# Interface mutations in a minibinder against the putative Mip protein of Actinomycetes

Target, putative Mip protein: MSAVAERISIAMEMVQGCERCLQSHIDAARGLRIGEDEIELARHGTSSGPRYAAMIAYGLQVYREPTIISDEQIEALRSHGFSDREIADVDGLVAPNVLTGGFNLVAGLQSDPGHVA

Starting binder: MSRREEILLLFAILDQMIEDAPRLYEELSFIIFKKLAKLNPSKELKKIKRDVKRKFERKVKKFKEETRRELRRELREVEAEEAAQ

Co-folded model of the target and the binder:
């Protein structure tokens, strides 16, 4: 979960516009030895593999508009081998980020100690 | 608005966001777990829901504590600057 979690976080920070938050997640991805090609794909909301690309797209959809998540999308994640816990953990990753990112943008804080997932 | 007033407003905004966070999380959790339960009813889903909720609560608590510490530090800096005048 950690490797896809950092990729989702990178994609979310591109949408939020918090540059320090983005750099923090890029640094974390490098610490997990995620390659530069994959980091660049995560900045664009995708991955070279269809499994990770689907979960990143799911995370961005939870972030933007969770009410349009379809049953077919959930079943696609399961067909890629993601467990119900892994799917639910994306909600737990995204929800705090919406709150913390929103506050940081309003406050003009580009980074605070709690922004990293 | 003075820097002191901005910091005090940020405390109030933070407090309101933290107070609202559980309700907003429950709305998201309802949408997602309703779909998961529809597609694969299982006893484990209740445990998963509880575990993910605890992770969310812990992250929000940590954010609150760290952000309040940062805002207090900034307020002390402003107070020190004012006292030096």
């Amino acid at each position: 979960m950690s490797a896809v979690a950092e990729r989702i976080s990178i994609a979310m920070e591109m949408v939020q516009g918090c540059e320090r938050c983005l750099q923090s997640h890029i640094d974390a991805a490098r610490g997990l030895r995620i390659g530069e090609d994959e980091i660049e794909l995560a900045r664009h909301g995708t991955s070279s593999g269809p499994r990770y690309a689907a979960m990143i797209a799911y995370g961005l959809q939870v972030y933007r508009e969770p009410t349009i998540i379809s049953d077919e999308q959930i079943e696609a994640l399961r067909s890629h081998g993601f467990s119900d816990r892994e799917i639910a953990d994306v909600d737990g990753l995204v929800a705090p980020n919406v709150l913390t990112g929103g506050f940081n943008l309003v406050a003009g804080l580009q980074s605070d100690p709690g922004h990293v997932a | 608005m003075s820097r002191r007033e901005e910091i005090l407003l940020l405390f109030a905004i933070l407090d309101q966001m933290i107070e609202d966070a559980p309700r907003l999380y429950e709305e998201l959790s309802f949408i997602i777990f309703k779909k998961l339960a529809k597609l694969n009813p299982s006893k484990e889903l209740k445990k998963i829901k509880r575990d993910v909720k605890r992770k969310f609560e812990r992250k929000v608590k940590k954010f609150k504590e760290e952000t309040r510490r940062e805002l207090r530090r900034e307020l002390r800096e402003v107070e020190a600057e004012e006292a030096a005048q």

All structures and binding outcomes here are computational predictions, and none has been checked by experiment.

## Peripheral positions and the patch around target Phe103

The first design carries p.Glu27Arg in binder helix 1, where the glutamate has no stable contact with the target. With this mutation, the binder is predicted to bind about as strongly as before. Arg27 also stays unengaged, and the starting design remains the current lead.

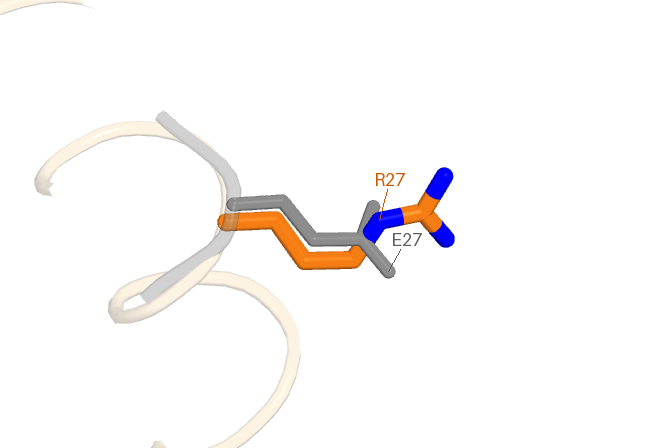
Binder mutation p.Glu27Arg, with the old side chain gray and the new one orange; target residues, blue when drawn, are too distant to appear. Only one of the repeated predictions is pictured each time, with dashes for its possible hydrogen bonds; a bond that most other predictions lack is treated as absent in the text.

In helix 2, p.Glu66Lys reverses the charge of another binder glutamate without a steady partner. The mutation is essentially binding-neutral in the model. Lys66 finds no partner either, which probably explains why its charge matters little.

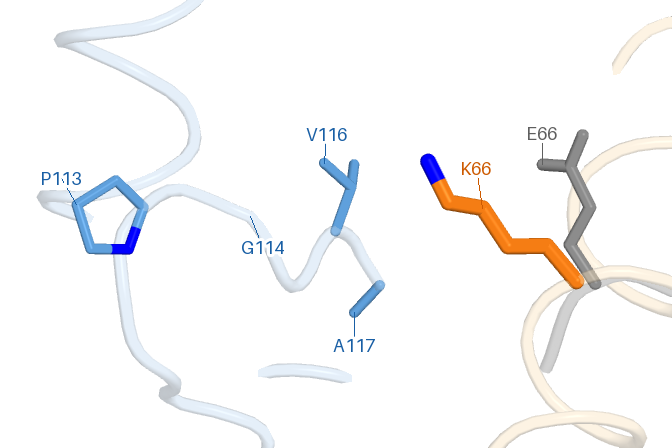
Mutation p.Glu66Lys with target Pro113, Gly114, Val116 and Ala117.

Binder Thr67 rests against target Phe103, and p.Thr67Ser removes its methyl group. Benchmarked against the current lead, the variant ranks about equally for predicted binding. Serine still reaches the aromatic ring, so the methyl appears dispensable.

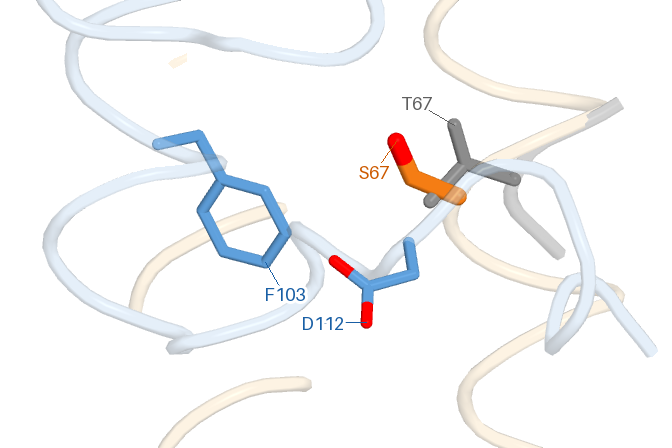
Mutation p.Thr67Ser with target Phe103 and Asp112.

The unengaged binder Glu27 next becomes lysine, in p.Glu27Lys. So altered, the binder is expected to hold the target about as tightly. Lys27 forms no lasting contact, and binder Tyr25 loses its packing against target Ala95 at no evident cost.

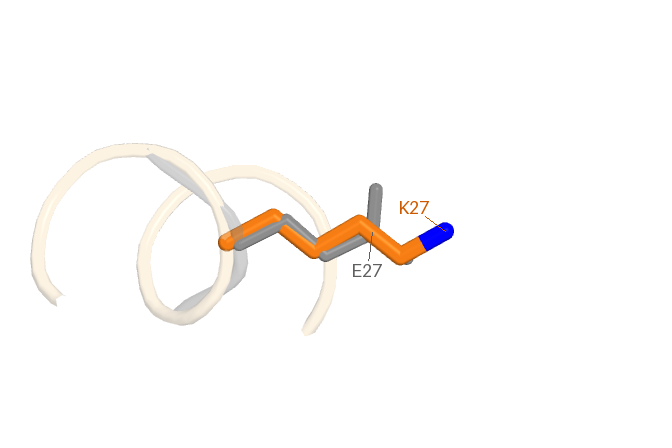
Mutation p.Glu27Lys, with no target residue near enough to draw.

## Contacts near target Arg85, Ala107 and His115

Binder Ile48, in helix 2, lies against target Asp84 and Arg85, and p.Ile48Trp puts a large indole there. The mutation is a predicted loss for binding and is not kept. Trp48 touches the same two residues, but binder Tyr25, Leu28 and Leu45 lose contact with target Ala95, Val62 and Asp84, respectively, while binder Leu36 gains target Ala88. The added bulk may shift how both helices sit on the target.

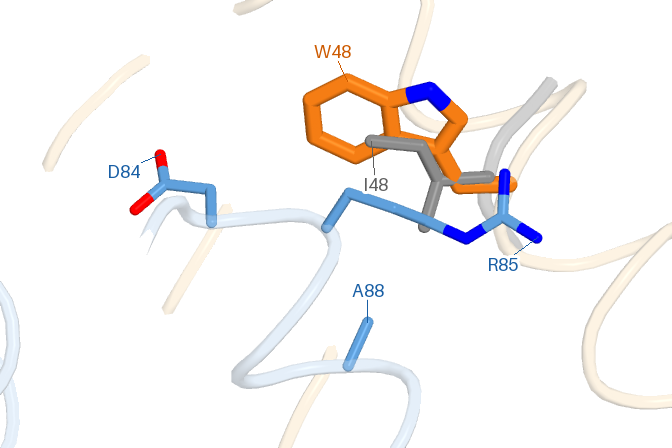
Mutation p.Ile48Trp with target Asp84, Arg85 and Ala88.

In helix 1, p.Leu10Phe replaces a binder leucine that contacts target Phe103 and Ala107. Against the current lead, this design ranks about level in computed binding. Phe10 keeps both partners, suggesting that an aliphatic or an aromatic side chain can cover this nonpolar patch.

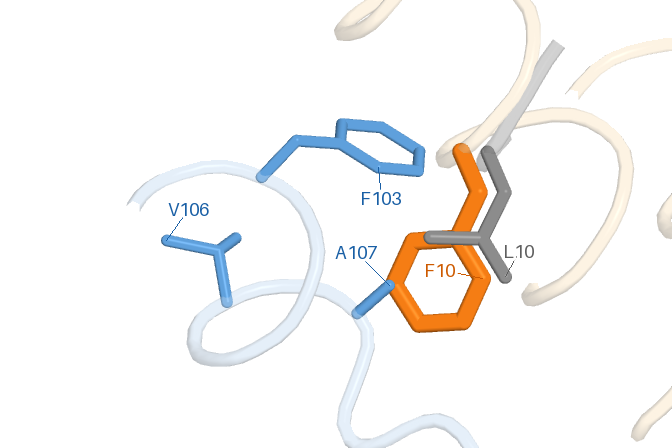
Mutation p.Leu10Phe with target Phe103, Val106 and Ala107.

Mutation p.Glu66His places an imidazole where binder Glu66 makes no regular contact. The resulting binder is predicted to bind with much the same strength. His66 does meet target His115, but that residue is near the end of the target chain and may be too mobile to offer much. The starting design is still the current lead.

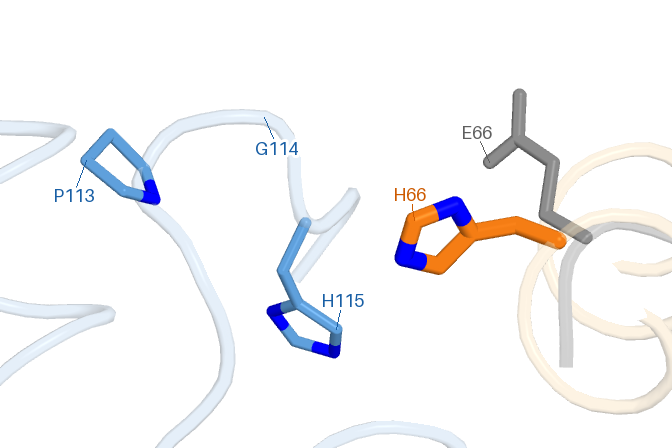
Mutation p.Glu66His with target Pro113, Gly114 and His115.

## Target Asp91, Asp84 and the binder's free surface

Binder Ile32, in helix 1, sets a hydrocarbon side chain against target Asp91, and p.Ile32Thr introduces a hydroxyl there. The mutation is a predicted gain for binding. Thr32 preserves the packing and adds a hydrogen bond to Asp91. A carboxylate is costly to shield from water without a polar partner, and threonine likely supplies one while retaining a β-branched shape. This design becomes the current lead.

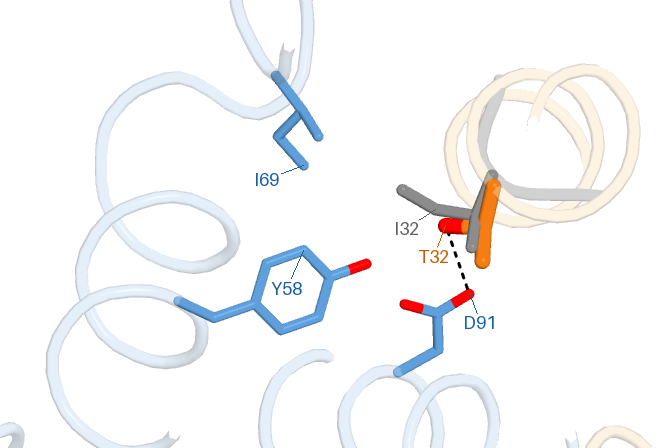
Mutation p.Ile32Thr with target Tyr58, Ile69 and Asp91.

On that background, p.Asp15Glu lengthens an acidic helix 1 side chain that has no steady target partner. Compared with the current lead, the variant ranks about the same for modelled binding. Glu15 keeps the charge and remains unengaged, so the interface presumably sees little difference.

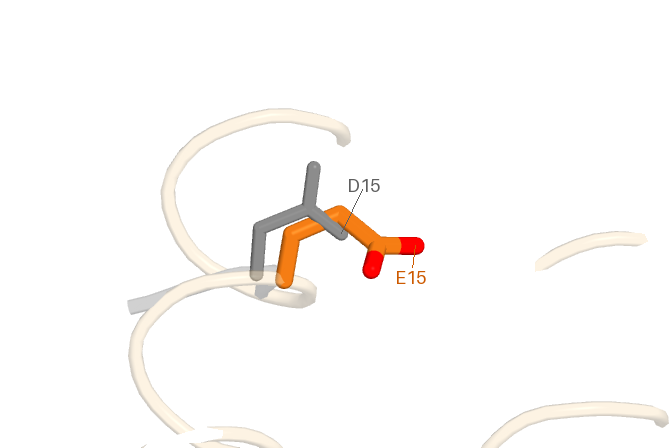
Mutation p.Asp15Glu, with no target residue in drawing range.

Binder Glu77, in helix 2, likewise lacks a stable contact, and p.Glu77Lys reverses its charge. With this change, predicted binding stays about as strong. Lys77 appears too far from the target to matter, and the current lead stands.

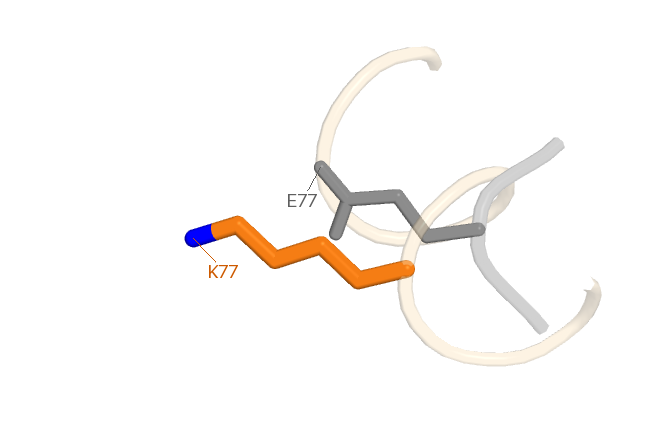
Mutation p.Glu77Lys, with no target residue close enough to show.

Early in helix 2, p.Leu45Arg replaces a binder leucine that leans on target Asp84. The mutation is a large loss for computed binding and is discarded. Although arginine could in principle pair with aspartate, Arg45 makes no persistent target contact. Leucine's compact nonpolar shape may seat this end of the helix in a way that a flexible, charged side chain cannot.

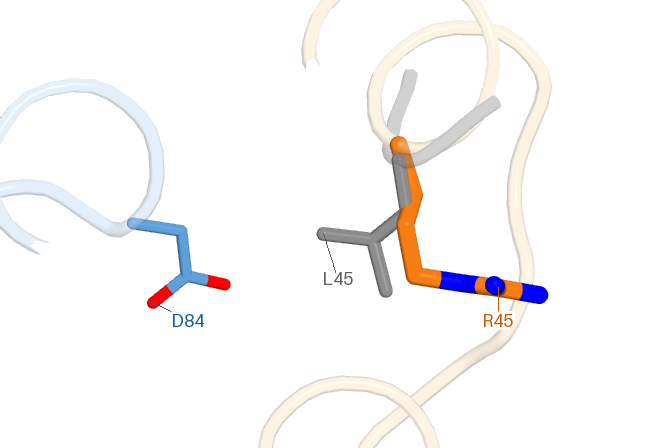
Mutation p.Leu45Arg with target Asp84.

## The margins of the two binder helices

Mutation p.Glu27Arg is now made alongside Thr32, with binder Glu27 still lacking a steady partner. Set against the current lead, the variant ranks higher for predicted binding. Arg27 only grazes target Pro66, and binder Leu36 loses its contact with target Ile87, so the contacts do not explain the gain. The same mutation is neutral in the starting design, which suggests that its effect depends on the background. The current lead now carries Arg27 and Thr32.

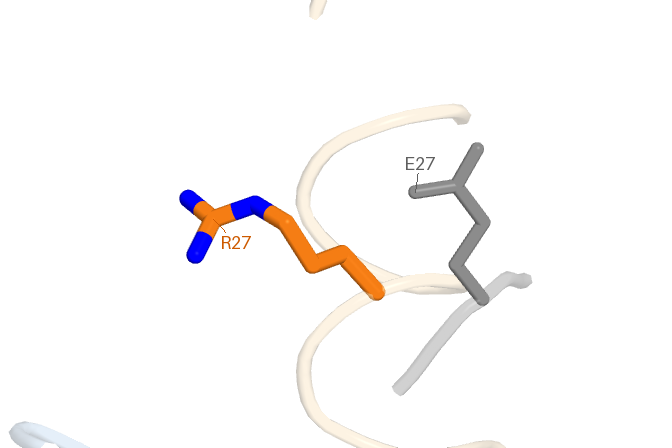
Mutation p.Glu27Arg, with the target too distant to be drawn.

In helix 2, p.Lys62Val exchanges an unengaged binder lysine for a short nonpolar residue. Thus modified, the binder is expected to bind about as well. Val62 has no stable target contact, and although binder Leu36 regains target Ile87, the mutation is not carried forward.

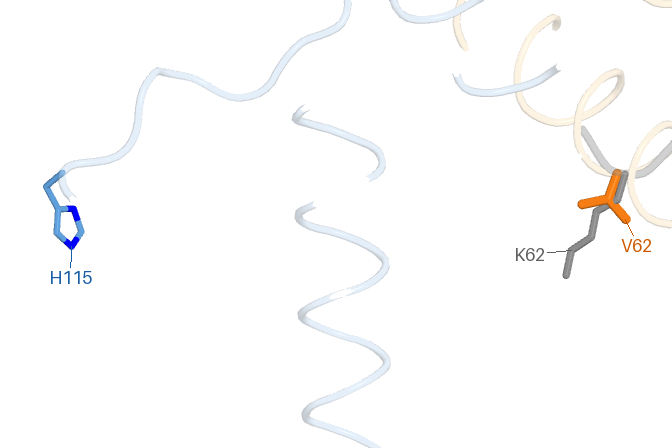
Mutation p.Lys62Val with target His115.

## Along the target surface from Ala88 to Leu99

Binder Val52, in helix 2, sits against target Ala88, and p.Val52Lys substitutes a long cationic side chain. The mutation is a large predicted loss for binding and is dropped. Lys52 forms a salt bridge with target Asp89 but leaves Ala88 and approaches the positive charge of target Arg85. Binder Lys55 meanwhile loses its own bridge to Asp89. The design probably just trades one ion pair for another while sacrificing a close nonpolar fit, and packing gained by binder Leu36 and Leu45 does not compensate.

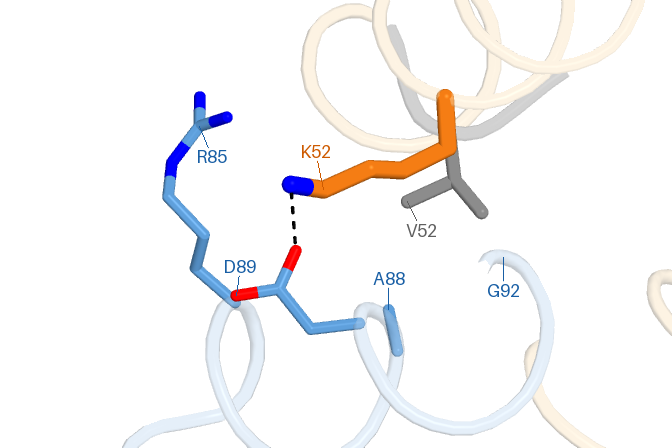
Mutation p.Val52Lys with target Arg85, Ala88, Asp89 and Gly92.

In helix 1, p.Ser29Arg enlarges a binder serine that abuts target Asp91. Relative to the current lead, the variant ranks far lower for modelled binding and is not retained. Arg29 merely brushes Asp91. Binder Leu24 and Leu28 lose target Leu99 and Val94, respectively, and binder Thr32 loses a hydrogen bond to target Tyr58, although binder Lys35 and Leu45 gain contacts. Arginine is probably too large for this site and disturbs its neighbours.

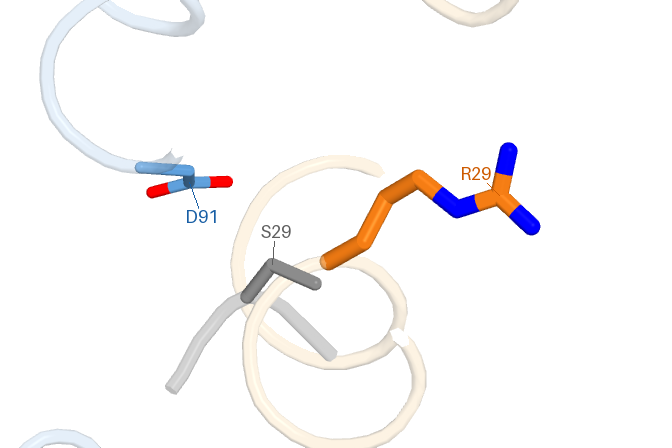
Mutation p.Ser29Arg with target Asp91.

Binder Pro22 lies within helix 1 without a steady target contact, and p.Pro22Asn replaces its ring with a polar side chain. With this mutation, the binder is predicted to bind more strongly. Asn22 itself stays unengaged, but nearby packing rearranges. Binder Ile18 and Ala21 take over target Leu99 from binder Met17 and Leu24, while Leu24 replaces binder Leu28 against target Ala95. Proline lacks the backbone NH used in helical hydrogen bonding, so its removal may let the helix settle more favorably. The mutation is kept.

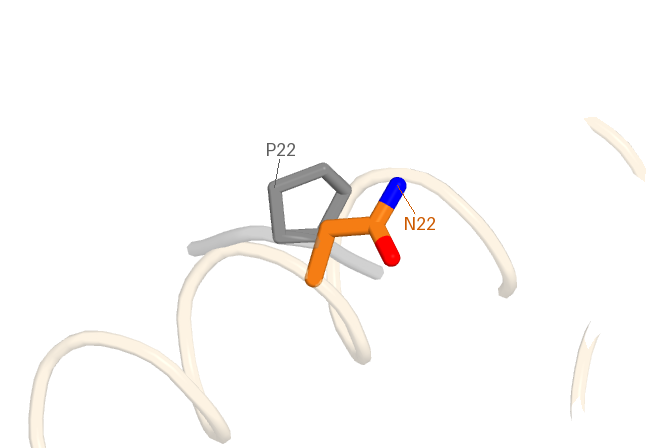
Mutation p.Pro22Asn, with no target residue near enough to appear.

## The whole interface

The best design combines p.Pro22Asn, p.Glu27Arg and p.Ile32Thr. It ranks far above the starting binder for predicted binding, and its interface is modelled with confidence.

Final binder: MSRREEILLLFAILDQMIEDANRLYERLSFITFKKLAKLNPSKELKKIKRDVKRKFERKVKKFKEETRRELRRELREVEAEEAAQ

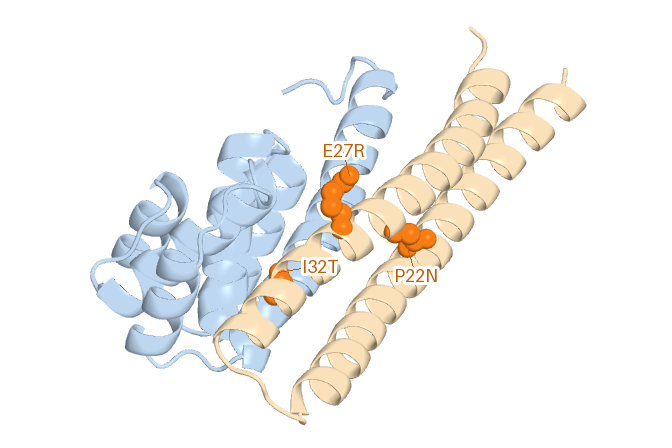
The final complex, with the target pale blue, the binder pale orange and side chains that differ from the start as orange spheres.

The predictions favor a binder that covers the target's nonpolar surface from Ala95 to Ala107. Binder Leu10, Ile13, Leu14, Met17 and Phe63 surround target Phe103, while binder Ile18, Ala21 and Val60 cover target Leu99. Phenylalanine is tolerated at binder position 10, as is serine at 67. Salt bridges complete the interface, linking binder Lys35 and Lys38 to target Asp71, binder Asp51 to target Arg85, and binder Lys55 to target Asp89.

On the binder, the models also favor a compact hydrogen-bond donor at 32 facing target Asp91, asparagine over proline at 22 and, with Thr32 present, arginine at 27. They favor keeping a small residue at 29 and modest aliphatic side chains at 45, 48 and 52. They disfavor tryptophan at 48 and long cationic residues at 29, 45 and 52, even though a target aspartate lies beside each.